Client: What is the target, and where is the site?

Consultant: It is diacetyl reductase ((R)-acetoin forming) from Lactobacillus gasseri, possibly just one domain. The site spans several strands and neighboring loops. Every structure and change in binding here is a prediction, with nothing measured.

Client: The target sequence is: MTKLAIVTGAGQGIGKGIAERLVKDGYAIAVADINSETATEVANKLRNKGYQAKAYYVDVGENKIVNVIYSAYVFS

The starting binder, a nanobody numbered sequentially along its chain, is: EVKLVESGGGLVQPGGSLRLSCAASGSSSSLFVMGWYRQTPGKQRDLVADILGEDKTRYGDSVKGRFTISRDNTKNTVYLQMNSLKPEDTAVYYCYGETTPFRDYWGQGTQVTVSS

Predicted starting complex, target first:
Amino acid sequence: MTKLAIVTGAGQGIGKGIAERLVKDGYAIAVADINSETATEVANKLRNKGYQAKAYYVDVGENKIVNVIYSAYVFS
Amino acid sequence: EVKLVESGGGLVQPGGSLRLSCAASGSSSSLFVMGWYRQTPGKQRDLVADILGEDKTRYGDSVKGRFTISRDNTKNTVYLQMNSLKPEDTAVYYCYGETTPFRDYWGQGTQVTVSS
Repeated sequence: MTKLAIVTGAGQGIGKGIAERLVKDGYAIAVADINSETATEVANKLRNKGYQAKAYYVDVGENKIVNVIYSAYVFS
Repeated sequence: EVKLVESGGGLVQPGGSLRLSCAASGSSSSLFVMGWYRQTPGKQRDLVADILGEDKTRYGDSVKGRFTISRDNTKNTVYLQMNSLKPEDTAVYYCYGETTPFRDYWGQGTQVTVSS
């Protein structure tokens, strides 16, 4: 079961450091940014290193780092 | 397996409102993305709105200011409040969801018709 973290501003600063640490712990990363080019570039760099990452464009311009963790699992 | 079930579509006059609902059912309900796309005949599905996580939204340009997406994570349900409806909003509206790591699911669609 793969856990997922949503990280904003992951192309630089604290967000980049958080994303790099989380991928080493086995998280898939949803790279969220108001700038679609930045998000795509970061996601591509992570994928080139063999990690699971995908870029998501969002309308909200806040620089909050949101560590929302989602996992796919079966509920009984 | 995740199943997405839409409700709330129908016929409405221009200027009117509709509220669409989509409930995720099945054993895997941890959807980090939920949202709506729409499709008219002969065209690709276009983004209407989605939510990433609990609070990161985006909207298609033609619906900004008129449509509002919201989600109730306790019920794995996403809503689309559609106000000030126009004939060009006529389409089949599809619920969309993604699970980790990156697997997507689609509902069967619900028809929205805006006509006088």

How do they meet?

Consultant: In the model, binder Phe32, Val33, Leu52, Glu98 and Phe102, drawn from all three CDR loops, gather around target Tyr56. Each variant is compared with the running best, initially this design.

Client: What about L31I, K56G, P101N and D104E?

Consultant: The variant ranks about the same, so the starting design stays. Binder position 56 gives up packing on target Ile6 and Thr8, and 101 leaves target Thr2 and Gln52. The longer Glu104 reaches a salt bridge with target Lys54, so gains may offset losses.

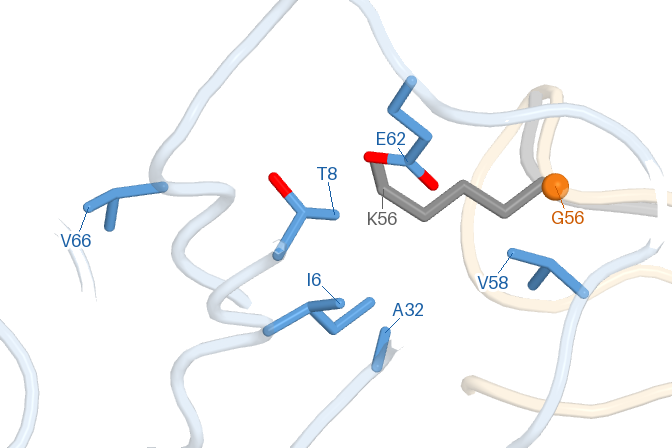
K56G near target Ile6, Thr8 and Val58, with the old side chain gray, the new orange and target residues blue. Only one of the repeated predictions is pictured each time, with dashes for its possible hydrogen bonds; the discussion ignores those that don't recur across predictions.

Client: And S30P, F32Y and L52F?

Consultant: They rank far worse, with no reliable pose. Binder Phe32 and Leu52 normally meet target Leu4 and Ile6, respectively. Larger side chains might crowd there, but no single edit can be blamed.

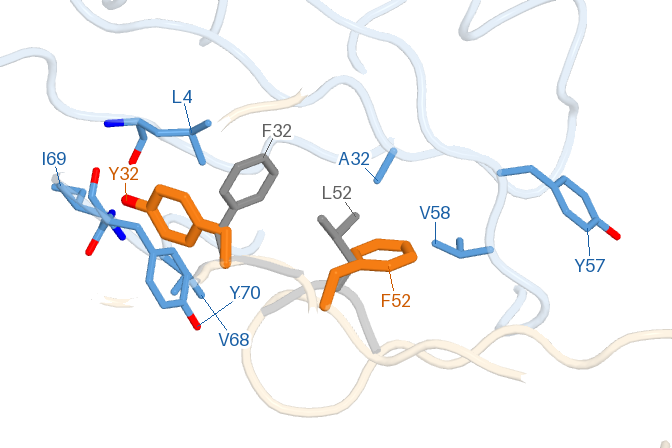
L52F and F32Y overlaid on the earlier pose, near target Leu4, Val58 and Ile69.

Client: What does V33L do?

Consultant: It is expected to enhance affinity and becomes the running best. Both side chains at this CDR1 position rest against target Tyr56; leucine's extra carbon may cover the ring better.

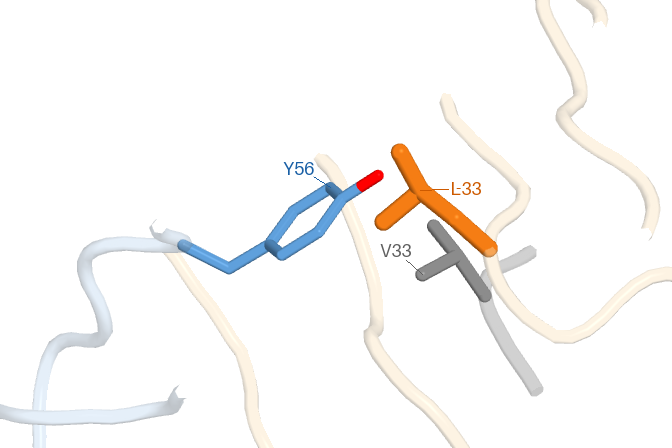
V33L beside target Tyr56.

Client: How do F32Y, K56R and F102K fare?

Consultant: They are computed to be strongly unfavorable, and the placement becomes uncertain. Binder Phe102 in CDR3 lies across target Leu4, Ala28 and Tyr56, a greasy surface that probably suits lysine poorly, though the other edits may contribute.

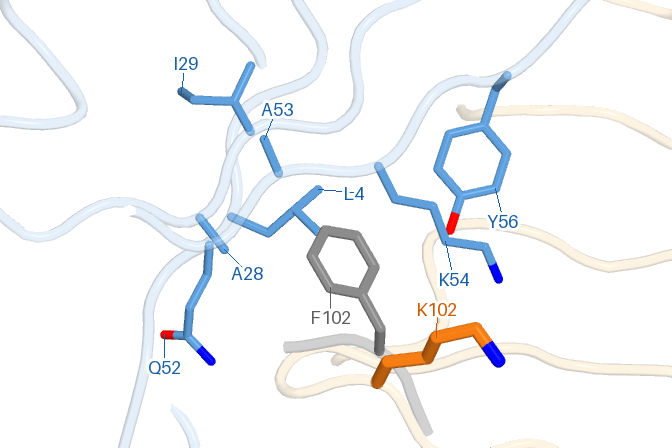
F102K overlaid on the earlier pose, near target Leu4, Ala28 and Tyr56.

Client: What of L52F, Y59M, P101R and F102Y?

Consultant: This set ranks far worse, without a dependable pose. It enlarges binder Leu52, Pro101 and Phe102, which all pack against the target, so crowding is plausible but unproven.

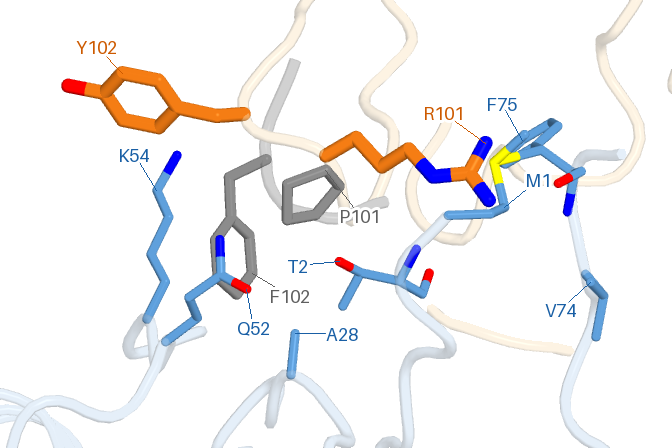
F102Y and P101R overlaid on the earlier pose, near target Thr2, Gln52 and Lys54.

Client: Suppose we take S30Y, L52K, G53R and T57M?

Consultant: Affinity is expected to fall sharply, and no convincing pose emerges. Binder Leu52 and Gly53 sit near target Ile6, where two long, charged side chains may be hard to accommodate.

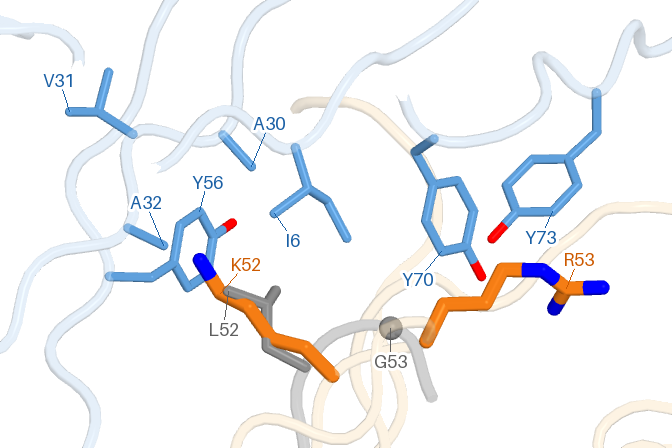
L52K and G53R overlaid on the earlier pose, near target Ile6, Tyr56 and Tyr70.

Client: And M34I, E54R and K56I?

Consultant: The variant ranks better and is the new running best. Binder Ile34 picks up target Val74 and Phe75, Arg54 hydrogen-bonds to the backbone of target Ser76, and Ile56 trades target Ile6 and Thr8 for Val58. The pose shifts, losing hydrogen bonds to target Asp59 but pairing the backbones of binder Leu31 and target Val74. Gripping the target's tail may explain the gain, though no edit is isolated.

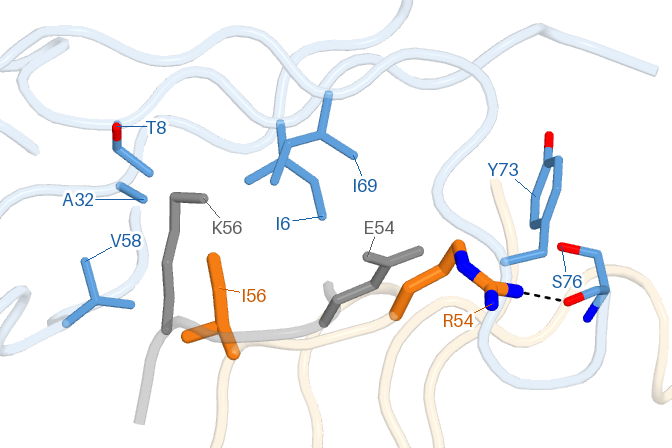
K56I and E54R near target Val58, Tyr73 and Ser76.

Client: What happens with S29A, I34N, R54E and F102I?

Consultant: They are computed to be highly unfavorable, with no trustworthy pose. A polar residue replaces binder Ile34 against target Val74 and Phe75, and position 102 loses its broad ring. Either could weaken hydrophobic packing.

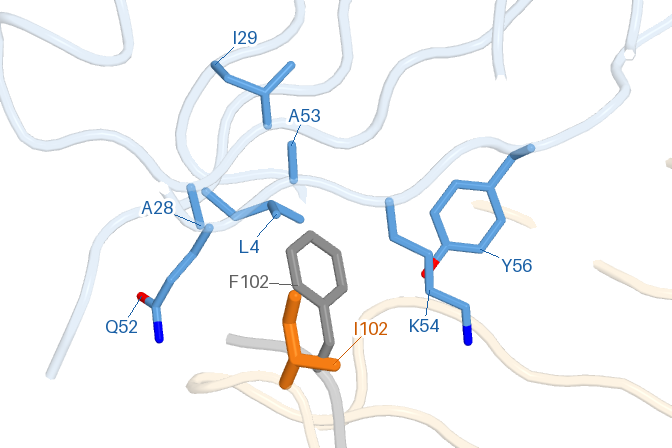
F102I overlaid on the earlier pose, near target Leu4, Lys54 and Tyr56.

Client: How about L33E, I34M, R54E and P101G?

Consultant: These rank far worse. Binder Glu33 only grazes target Tyr56, and Gly101 loosens from target Gln52. Met34 and Glu54 lose their hold on the target's tail, and the pose moves, breaking the backbone pairing with target Val74. The damage may be shared.

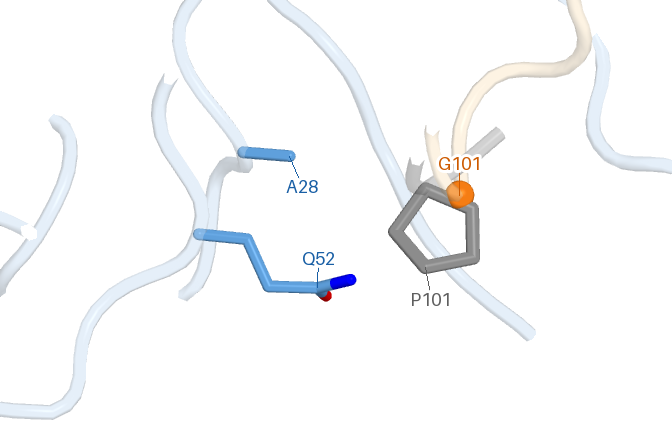
P101G near target Ala28 and Gln52.

Client: And L31I, I56G and P101N?

Consultant: A large drop in affinity is expected. Binder Ile31 keeps the backbone bond but leaves target Phe75, Gly56 loses target Val58, and Asn101 just brushes target Gln52. These residues were tolerated in the first variant, so their cost seems to depend on the pose or accompanying edits.

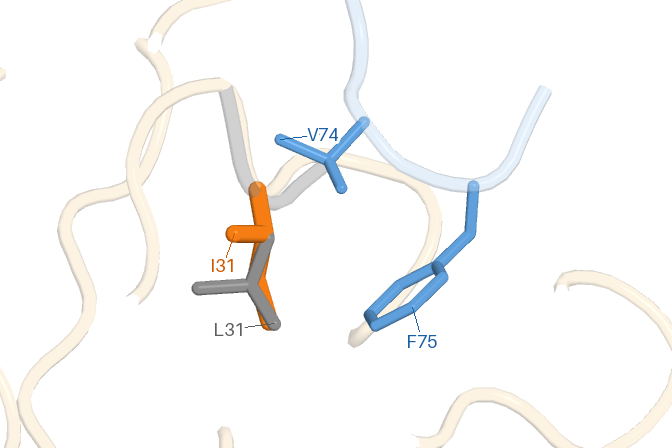
L31I beside target Val74 and Phe75.

Client: What about S28T, L31I, T100V and D104E?

Consultant: Together they are computed to be favorable and become the running best. Binder Ile31 now packs against both target Val74 and Phe75, Val100 adds target Thr2 to Leu4 and Tyr73, and Glu104 forms a salt bridge with target Lys54. Thr28 remains peripheral. Fuller packing and charge pairing may both help.

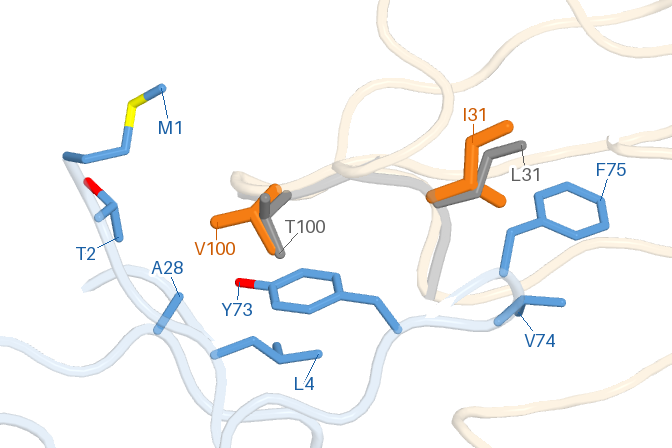
T100V and L31I near target Leu4, Tyr73, Val74 and Phe75.

Client: What does L52K do alone?

Consultant: It ranks far worse. Binder Lys52 keeps target Tyr56 but loses Ile6, and nearby binder Ile51 and Ile56 slip off target Val74 and Val58. This CDR2 position apparently needs a nonpolar side chain against that strand.

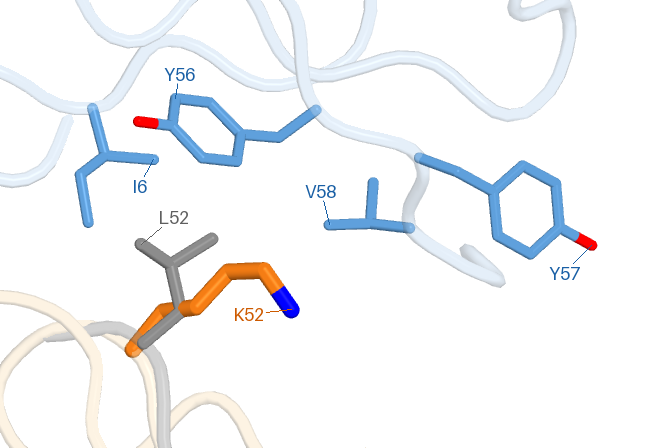
L52K near target Ile6 and Tyr56.

Client: And T28L, L33Y, L52I and E98M?

Consultant: They are expected to reduce affinity greatly, and the pose is unresolved. Three binder residues touching target Tyr56 change at once, and Met98 cannot replace glutamate's salt bridge to target Lys54. Their separate effects are unknown.

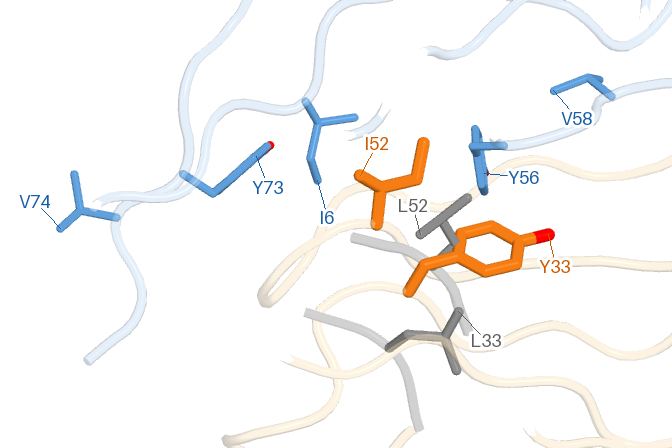
L52I and L33Y overlaid on the earlier pose, near target Ile6 and Tyr56.

Client: What about R54K?

Consultant: Its rank is essentially unchanged, so arginine stays. In the running best, binder Arg54 only skims target Tyr73 and Ser76; lysine keeps the charge and rests on target Ala72. Either seems to fit.

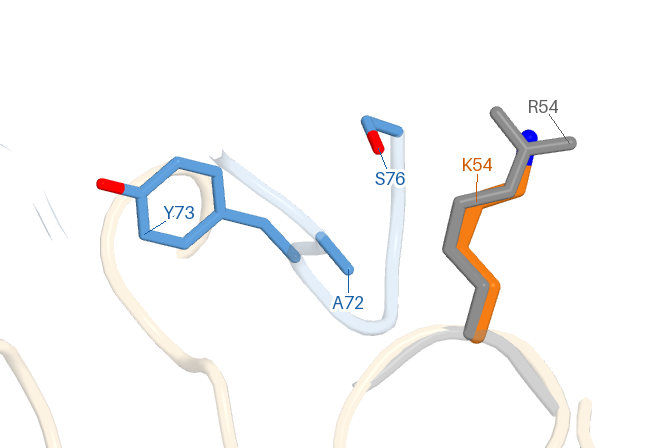
R54K near target Ala72, Tyr73 and Ser76.

Client: How do R54L, I56Q and E98Y compare?

Consultant: They are computed to be very unfavorable. Binder Leu54 makes only glancing contacts, and Gln56 moves from target Val58 to Ile69. Tyr98 loses the salt bridge to target Lys54 and the hydrogen bond to target Tyr56, a plausible cause among several.

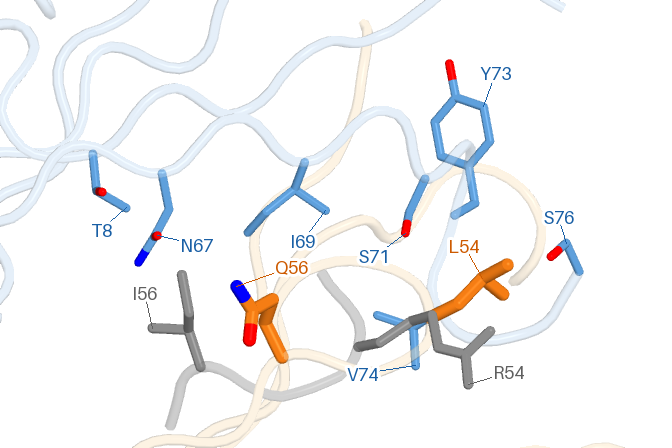
R54L and I56Q near target Ile69, Tyr73 and Ser76.

Client: And G53P, R54K and F102I?

Consultant: The variant ranks far worse. Binder Pro53 gains packing on target Ile6, Ala72 and Tyr73, but Ile102 retains only faint traces of phenylalanine's broad contact. Since R54K alone is neutral, the lost ring or the rigid proline is likelier responsible.

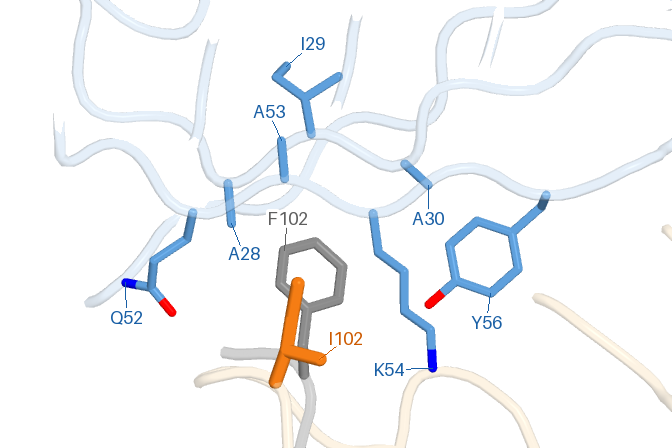
F102I near target Ala28, Gln52, Lys54 and Tyr56.

Client: What does F32R do?

Consultant: It is expected to reduce affinity. Binder Arg32 still reaches target Leu4 and Tyr73 but leaves Tyr56, which swaps its hydrogen bond from binder Glu98 to Asp50. An uncharged ring probably fits better between those tyrosines.

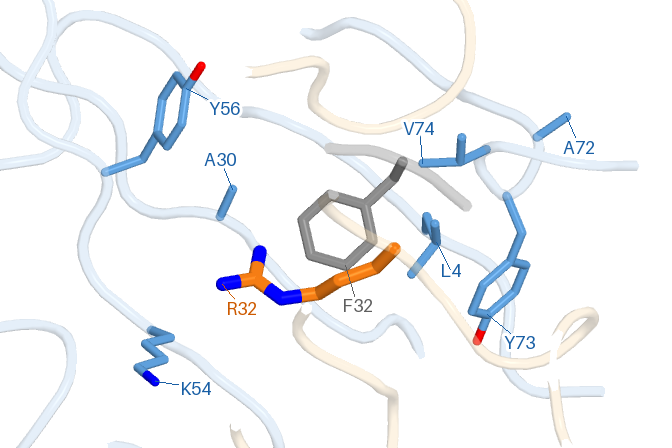
F32R near target Leu4, Tyr56 and Tyr73.

Client: And V100T?

Consultant: It is computed to be roughly neutral, so valine stays. Binder Thr100 gives up target Leu4 but hydrogen-bonds to the backbone of target Thr2, apparently an even trade. This suggests that T100V contributes little to the earlier gain.

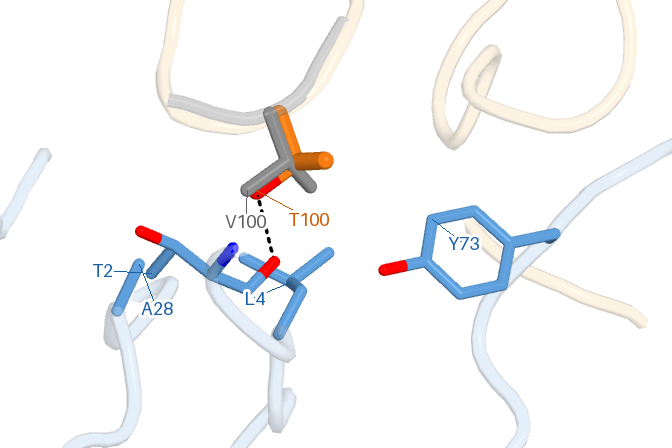
V100T near target Thr2, Leu4 and Tyr73.

Client: Which design is best overall?

Consultant: The one carrying S28T, L31I, V33L, M34I, E54R, K56I, T100V and D104E. It ranks far better than the start, and its interface is predicted with confidence.

Its sequence is: EVKLVESGGGLVQPGGSLRLSCAASGSTSSIFLIGWYRQTPGKQRDLVADILGRDITRYGDSVKGRFTISRDNTKNTVYLQMNSLKPEDTAVYYCYGETVPFREYWGQGTQVTVSS

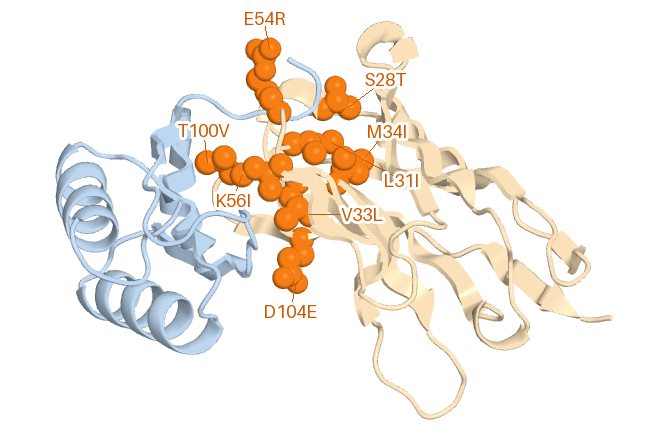
The final complex, with the target pale blue, the binder pale orange and changed side chains as orange spheres.

Client: So what does this target want from a binder?

Consultant: The predictions favor a hydrophobic cover over target Leu4, Ile6 and Tyr56, supplied by binder Phe32, Leu33, Leu52 and Phe102. Single edits support positions 32, 33 and 52; the case for the ring at 102 rests on combinations. So does the case for binder Ile31 and Ile34 holding target Val74 and Phe75, and for acidic Glu98 and Glu104 pairing with target Lys54.

Binder position 54 accepts arginine or lysine, and 100 accepts valine or threonine. The predictions argue against positive charge at 32 or 52 and, less certainly, against replacing Phe102 or Glu98.